# Designing a minibinder against a viral head-to-tail stopper

The target, a viral head-to-tail stopper (possibly one domain of it): MSVSETLTQEPEMSSTRKVQATNPHTGATTVRTSKSKVYTHALVVKQSAQESFILPAGTYTVPAKRVRGRHIRSYQTTLSFDEVVEAREESWAVWSFHTSYDAAAKAGRSEVSQSVTRNDEEKAIYGNLAAKRTPFIGDFEVVEVEVLDEGFNA

The starting binder, 67 residues long: RLFSIYADYRREIAAVYISDGGELSEDDAEELLRELRGLDPDGFADDEDEALREVYELAAEVYAERQ

The predicted pose of the binder on its target:
């Protein structure tokens, strides 16, 4: 039997791949399923500790932001009541899955950079109220994933 | 709360990722999740598949509101 033209489209049908990342700091595992992507690495981020504070009722101006080259304009919003922003302890978390080390590392650098930018924006909005905040993401690591299941070796 | 002042912001960001037909690709959902986690670190499940499901739910809600 020579079946040279059967084919090529069938290998991509809905076969599900499942990978696992192990957080090297906590030992916890995180699973990601995909029907089309071959994940090889995961991004693990260090989530900074934050103290609680009270955000007073009032009018705030949320800054303009650029997302995917599109400008989201600044706007004003009103907080009707004082809000407690709760404390958070430092922790490490699996953040995202990637198809290469370089993609994961690039994402990690971007997350840290954007976290700094966001922290600076918050300080510009809240002044001394936000002065003690640190960037939410202060560091990252890249780990290899483990393949758990891909349709029984599919 | 800091995150309550970003409520409209989240929706505007999500709208950037949604196609004209209301679809959200797997790549765009992953990117959107990372963007939104940056605004609200505790706003999504720790489990990645569950967090992505939450992103798809948000995108569907935003699309419906804007029809």
């Amino acid at each position: 039997m020579s079946v040279s033209e059967t084919l090529t489209q069938e290998p991509e049908m809905s076969s599900t791949r499942k990978v696992q990342a192990t957080n090297p700091h906590t030992g916890a595992t995180t699973v990601r399923t995909s029907k089309s992507k071959v994940y090889t690495h995961a991004l693990v981020v260090k989530q900074s500790a934050q103290e609680s504070f009270i955000l007073p009722a009032g009018t705030y101006t949320v800054p303009a932001k650029r997302v995917r080259g599109r400008h989201i304009r600044s706007y004003q919003t009103t907080l009707s009541f004082d809000e407690v922003v709760e404390a958070r302890e430092e922790s490490w978390a699996v953040w995202s899955f990637h198809t290469s080390y370089d993609a994961a590392a690039k994402a990690g650098r971007s997350e840290v950079s954007q976290s700094v930018t966001r922290n600076d924006e918050e300080k510009a909005i809240y002044g001394n109220l936000a002065a003690k905040r640190t960037p939410f993401i202060g560091d990252f690591e890249v780990v290899e994933v483990e393949v758990l299941d891909e349709g029984f070796n599919a | 709360r800091l995150f309550s002042i970003y409520a409209d912001y989240r929706r505007e960001i999500a709208a950037v990722y949604i196609s004209d037909g209301g679809e959200l690709s797997e790549d765009d959902a992953e990117e959107l999740l990372r963007e939104l986690r940056g605004l609200d670190p505790d706003g999504f499940a720790d489990d990645e598949d569950e967090a992505l499901r939450e992103v798809y739910e948000l995108a569907a809600e935003v699309y419906a509101e804007r029809q």

The site lies mostly on the target's strands and loops. Binder helix 1 rests against a largely nonpolar stretch that includes target V62, V67, I72 and Y75. Helix 2 presents acidic side chains to target R32, K37, K65 and R68 and also reaches target W95, while helix 3 sits by target R32 and T33.

Nothing here has been assayed: structures and effects on binding are all computed. Each step alters the incumbent, meaning the best design so far, and every change is to the binder.

## 1. Y9->Q, D47->N and R53->E

Y9, in helix 1, packs against target V62, K65, I72 and Y75 and hydrogen-bonds to the P63 backbone. Loop residue D47 grazes target V31, and R53 in helix 3 has no steady partner.

The trio is predicted to stabilize the complex, and this design becomes the incumbent. Q9 keeps target K65 and Y75, while N47 and E53 make no lasting contact. Binder I5 gains target Y60 and L79, and binder E12 pairs with target R73. A slimmer residue 9 may let helix 1 settle differently, but this step cannot assign credit.

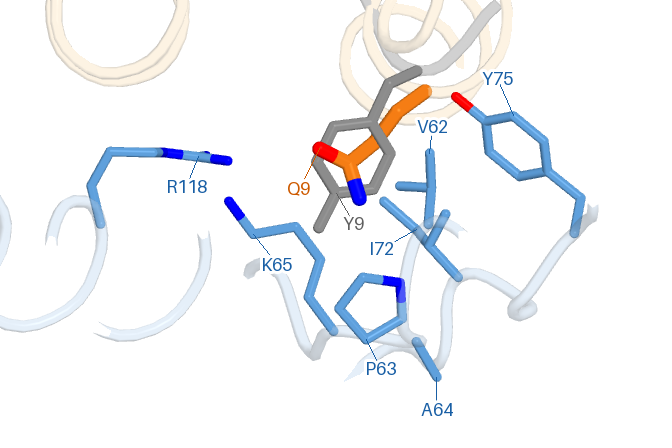
Y9->Q near target V62, K65, I72 and Y75, with the old side chain gray, the new one orange and target residues blue. Each close-up shows one of several predicted models, with close polar atoms joined by dashes; the text counts only contacts that most of the models share.

## 2. Y6->W, D8->M and D49->L

In helix 1, Y6 touches target I125 and hydrogen-bonds to Y126, and D8 leans on target Y75. D49, in helix 3, forms a salt bridge with target R32 and hydrogen bonds with T33.

The variant is predicted to bind far worse, with no reliable pose. Leucine cannot replace aspartate's polar bonds, though either helix 1 change could also be responsible.

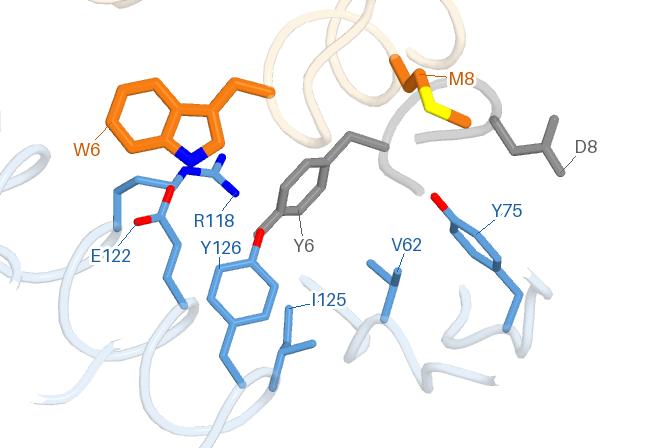
Y6->W and D8->M, laid onto the earlier pose, near target Y75, I125 and Y126.

## 3. E30->Y

E30, in helix 2, forms salt bridges with target R32 and K37 and a hydrogen bond with Y39.

Tyrosine is predicted to destabilize the complex. It lies against target R32 but makes none of those bonds, suggesting that packing is a poor substitute for charge between these basic residues.

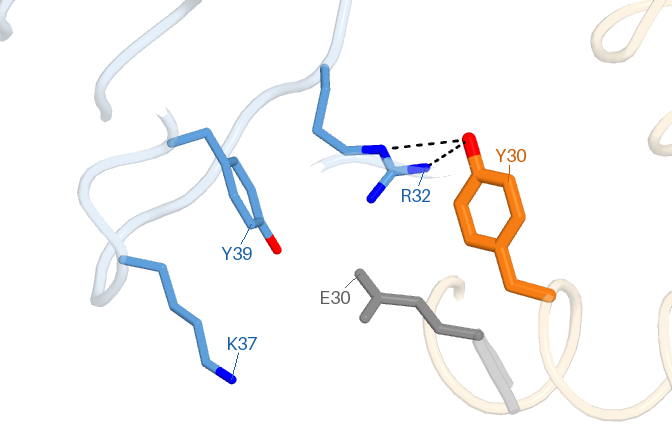
E30->Y beside target R32, K37 and Y39.

## 4. Q9->W, Y17->Q and R34->N

On helix 1, Q9 contacts target K65 and Y75, and Y17 covers target V67 and R68. R34, on helix 2, rests against target S96.

Predicted binding is far worse, and the binder cannot be placed with confidence. Crowding by tryptophan or loss of the ring at 17 could be the cause, but the three effects are inseparable.

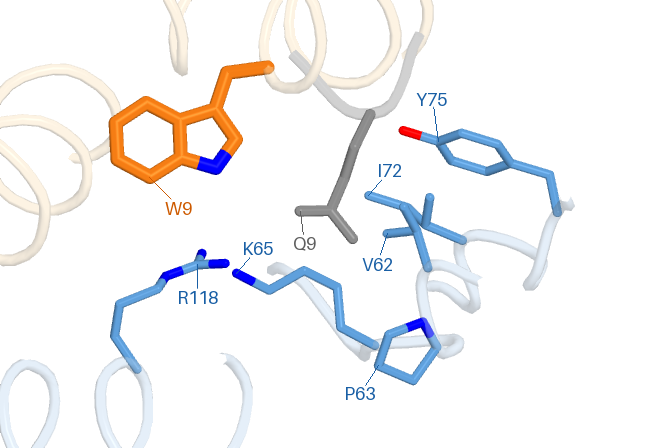
Q9->W, laid onto the earlier pose, near target K65, I72 and Y75.

## 5. I13->L, E35->R and D42->E

I13, in helix 1, packs against target V67 and I72. E35 in helix 2 pairs with target K65, and loop residue D42 with target R88.

Together these changes are predicted to destabilize the complex greatly, leaving no trustworthy pose. The charge reversal facing target K65 is the natural suspect, although the two conservative swaps also alter shape and reach.

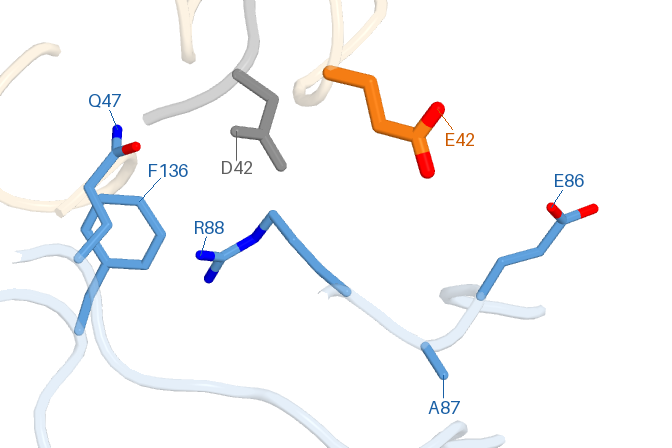
D42->E, laid onto the earlier pose, near target Q47, R88 and F136.

## 6. L39->F

L39, late in helix 2, only brushes target R118.

With this single change the design is predicted to bind far worse, and its placement becomes uncertain. So light a contact does not explain the loss. Perhaps the rigid ring cannot fit without disturbing the interface or the binder's own fold.

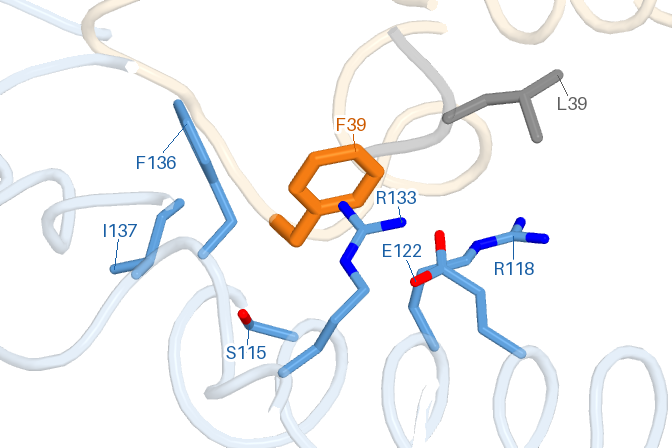
L39->F, laid onto the earlier pose, near target R118, E122 and F136.

## 7. A7->Y, Y17->F and R34->D

A7, in helix 1, grazes target Y75. Y17 lies on target V67 and R68, and R34 on target S96.

The set is predicted to destabilize the complex severely, and no dependable pose emerges. Aspartate at 34 might be repelled by nearby target E111, but added bulk at 7 or the missing hydroxyl at 17 could matter too.

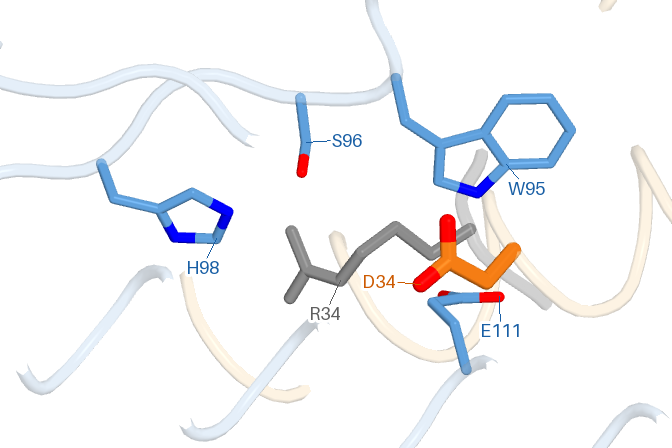
R34->D, laid onto the earlier pose, near target W95, S96 and E111.

## 8. S19->K

S19 sits in the loop after helix 1, without a steady target contact.

Lysine is predicted to stabilize the complex and is carried forward. It has no steady partner either. Elsewhere, binder Q9 gains a hydrogen bond to the target P63 backbone, binder I13 reaches target K65 and binder D46 meets target A93, while a few contacts lapse, including the salt bridge to target R73. The benefit seems indirect, perhaps through the loop's shape or the binder's overall charge.

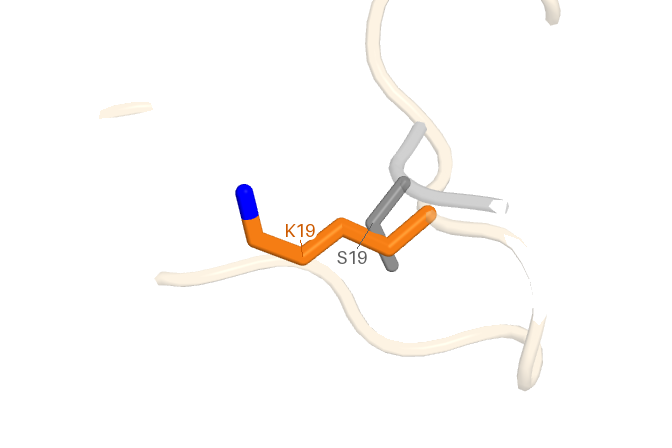
S19->K, with no target residue near enough to draw.

## 9. V16->I

V16, in helix 1, nestles against target V67, R68 and R70.

Predicted binding is essentially unchanged, so the incumbent keeps valine. Isoleucine holds the same partners and adds target I72, while binder I5 loses target V62. There seems to be room for an extra methyl group, but no net reward.

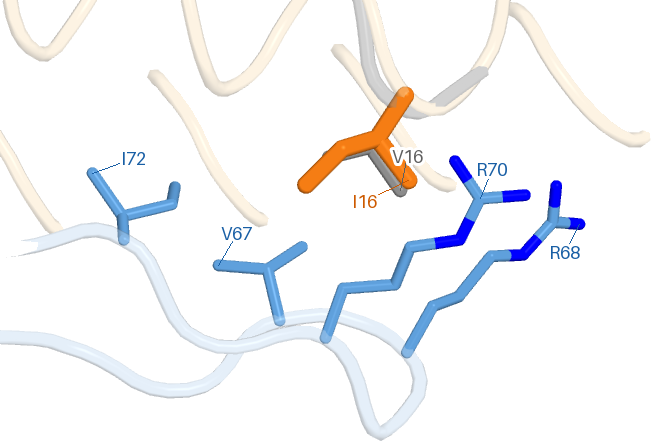
V16->I among target V67, R68, R70 and I72.

## 10. N47->D

This change restores the starting residue at a loop position that lightly touches target T30 and V31.

The reverted design is predicted to bind worse. D47 still grazes target V31. Binder V16 and R34 gain packing, but binder F3 loses target F53 and Y126, and binder I5 loses target V62. This isolates one change from step 1 and supports the neutral amide, although local contacts do not show why.

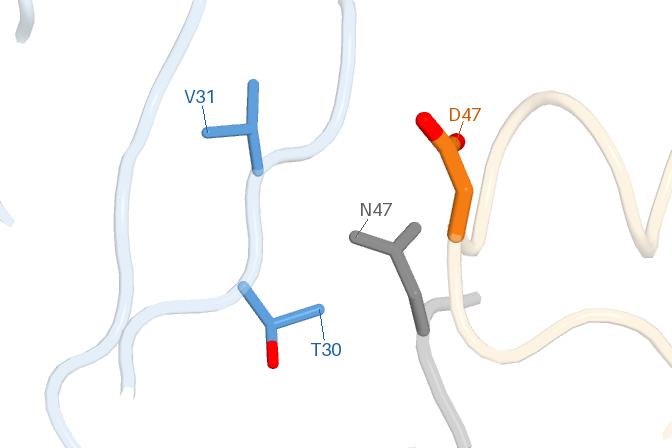
N47->D beside target T30 and V31.

## 11. R1->M, Y6->G and G38->D

R1, at the binder's tip, grazes target V85. Y6 packs against target V62 and hydrogen-bonds to Y126, and the backbone of G38, in helix 2, bonds to target R118.

The combination is predicted to destabilize the complex. D38 adds a salt bridge to target R118 but sits near the like charge of target E111. M1 and G6 make only glancing contacts, and binder F3 loses target F53 and V85. Repulsion, or trading a ring for helix-weakening glycine, may outweigh the new bridge.

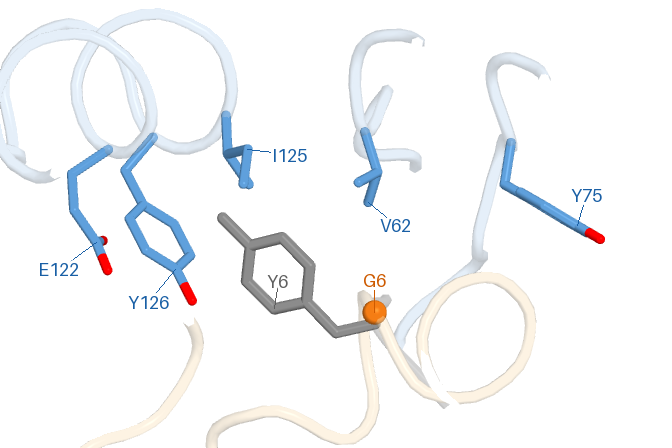
Y6->G near target V62, I125 and Y126.

## 12. E30->D

This change shortens the acid that links target R32, K37 and Y39.

Aspartate is predicted to bind worse. It retains target R32 and Y39 but loses the salt bridge to K37. Since the charge is the same, glutamate's extra methylene probably supplies the reach to serve both basic residues.

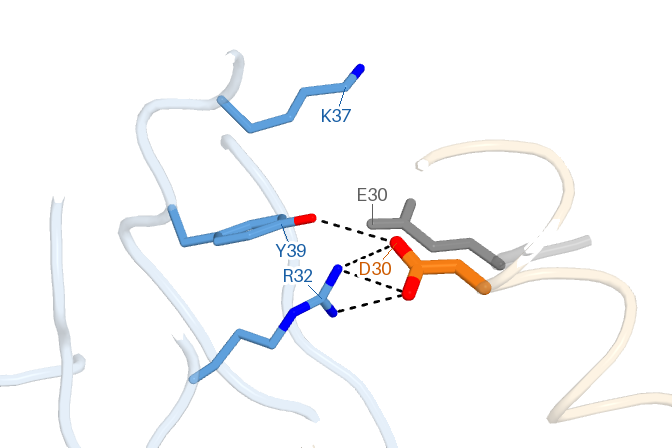
E30->D beside target R32, K37 and Y39.

## 13. A7->R

A7 lies at the margin of the interface, scarcely touching target Y75.

The change is predicted to destabilize the complex. Arginine makes the same faint contact, which leaves the result unexplained locally. Farther away, binder E35 loses target V67 and binder D46 loses target A93, hinting at a small rearrangement.

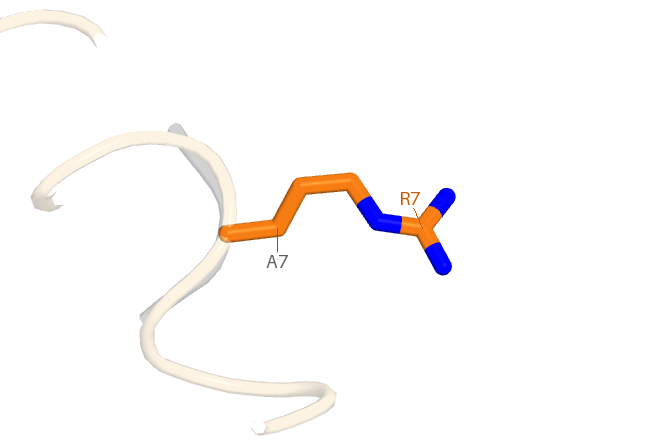
A7->R, with no target residue near enough to draw.

## 14. E35->K

E35 forms a salt bridge with target K65 and packs against V67.

Reversing its charge is predicted to destabilize the complex greatly. The binder shifts, and its K35 hydrogen-bonds to target Q114, close to the positive R118. Binder F3 loses target F53, V85 and Y126. Turning attraction to target K65 into repulsion probably drives the move, which would also fit the arginine in step 5.

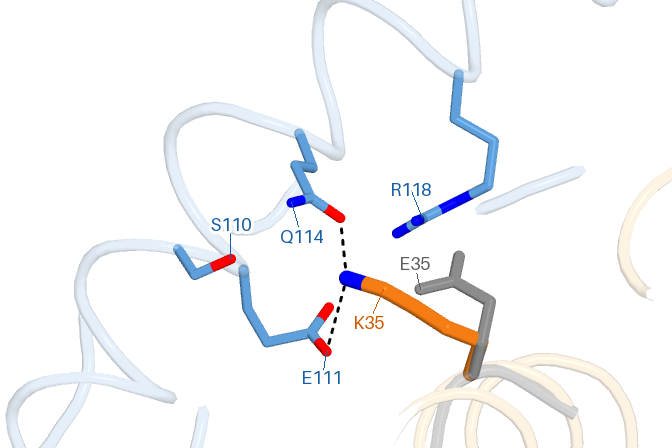
E35->K near target E111, Q114 and R118, with the old binder laid onto the new pose.

## 15. I5->M, D28->N and L52->A

I5, in helix 1, sits among target L55, Y60, V62, T77, L79 and Y126. D28 in helix 2 pairs with target R68, and L52 in helix 3 skims target R32.

This variant is predicted to bind far worse, and its pose is unresolved. Flexible methionine may fill the pocket less well than branched isoleucine, but the lost charge at 28 and lost bulk at 52 are also candidates.

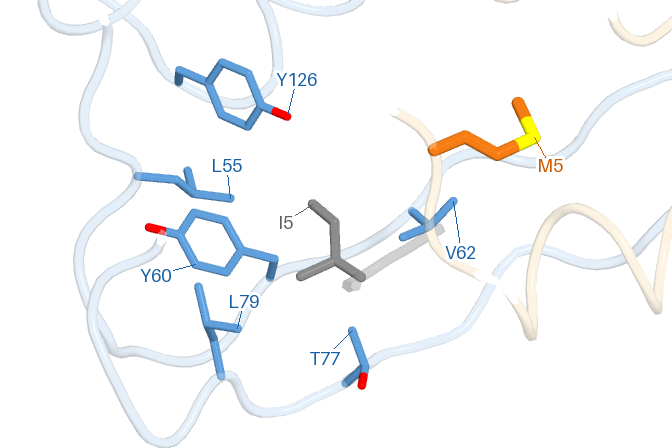
I5->M, laid onto the earlier pose, among target L55, Y60, V62 and L79.

## 16. E26->D

E26, early in helix 2, hydrogen-bonds to target S36.

The shorter acid is predicted to bind about as well, and the incumbent stands. D26 gives up the bond and merely brushes target K35, so that bond probably contributes little.

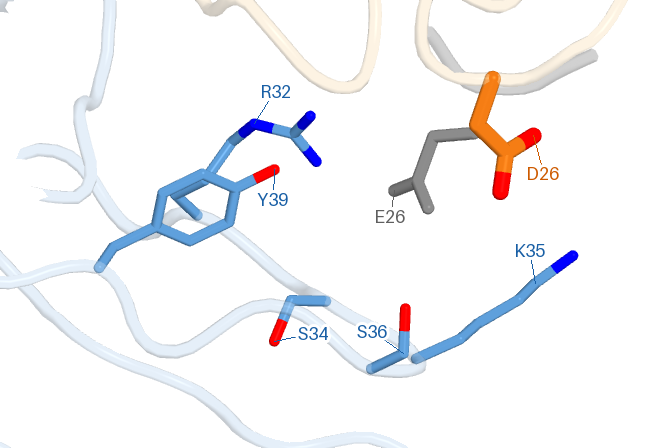
E26->D near target S34, K35 and S36.

## 17. R1->Y, E30->Q and N47->S

R1 grazes target V85, and N47 grazes target T30 and V31. E30 engages target R32, K37 and Y39.

The resulting design is predicted to bind worse. Y1 packs against target V84 and V85, S47 remains peripheral, and binder R34 gains a salt bridge to target E111. Q30 keeps the bond to target Y39 but loses both salt bridges. That loss fits steps 3 and 12, though the other changes may contribute.

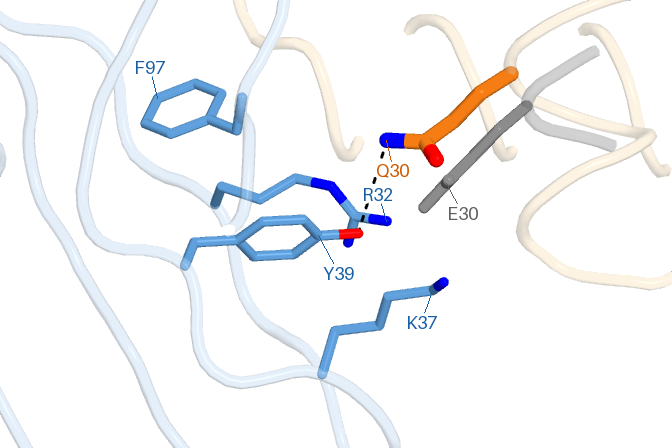
E30->Q near target R32, K37, Y39 and F97.

## 18. R37->A

R37, in helix 2, lies against target W95 and hydrogen-bonds to its backbone.

Trimming it to alanine is predicted to destabilize the complex sharply. A37 has no steady contact, the binder changes position, and distant binder F3 and S4 lose interactions. Arginine's pairing of a long packing surface with a hydrogen-bonding tip likely helps hold the whole binder in register.

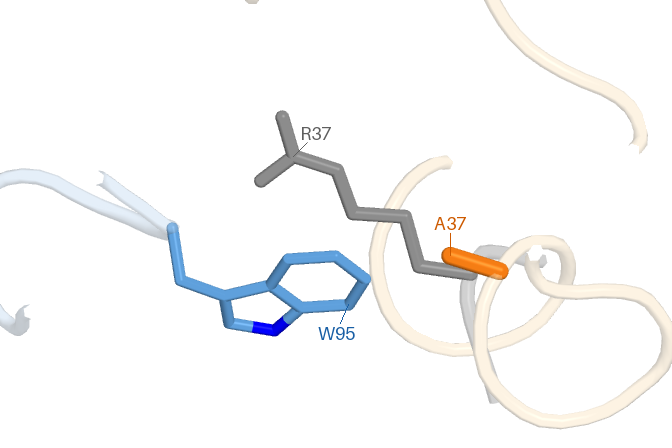
R37->A beside target W95.

## 19. Q9->R

Q9 packs against target K65 and Y75, bonding to the target P63 backbone and, through its own backbone, to Y75.

Arginine is predicted to bind worse. It keeps the P63 bond and the packing, and adds target I72 and the R73 backbone. However, the hydrogen bond to target Y75 disappears, binder F3 loses target Y126, and binder I5 loses target V62. The longer side chain may gain local contacts at its neighbours' expense.

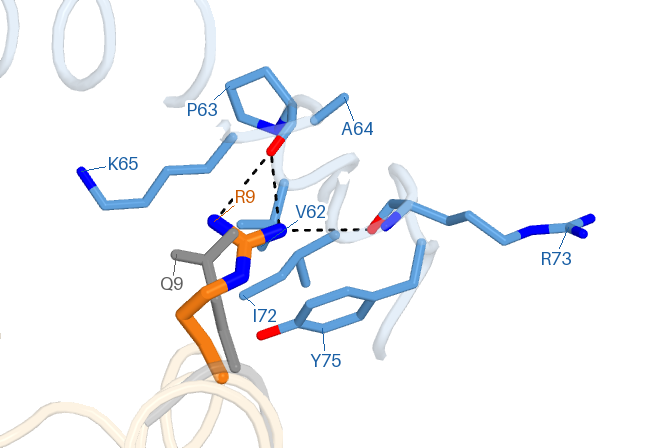
Q9->R near target P63, K65, I72, R73 and Y75.

## The final design and what the target wants

The best design overall is the one from step 8: RLFSIYADQRREIAAVYIKDGGELSEDDAEELLRELRGLDPDGFADNEDEALEEVYELAAEVYAERQ

It carries Y9->Q, S19->K, D47->N and R53->E, has a confidently modelled interface, and is predicted to bind far better than the start.

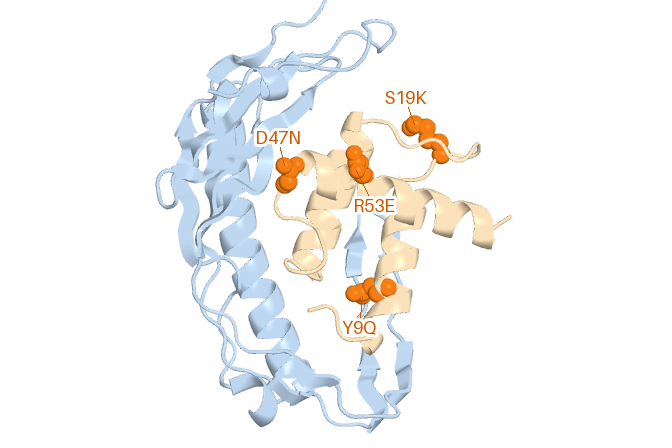
The whole final complex, with the target pale blue, the binder pale orange and side chains that differ from the start as orange spheres.

The predictions favor an acidic helix 2 facing the target's basic residues. Single changes make the clearest case for binder E30, long enough to bridge target R32 and K37, and binder E35, opposite target K65. The same helix does best with arginine at 37, against target W95, and with leucine rather than phenylalanine at 39.

The modelled nonpolar interface rests on binder F3 and I5 around target L55 and Y126, and on binder I13, V16 and Y17 around target V67. Binder D28, D42 and D49 add salt bridges to target R68, R88 and R32, respectively. Of these positions only 16 is tested alone, and it accepts isoleucine. Elsewhere on the binder, the predictions prefer glutamine to arginine at 9, lysine to serine at 19 and asparagine to aspartate at 47, while either acid serves at 26.

They argue against shortening or neutralizing residue 30, reversing the charge at 35, truncating 37, or adding bulk at 7 and 39, where sparse target contact does not mean a position is free to vary.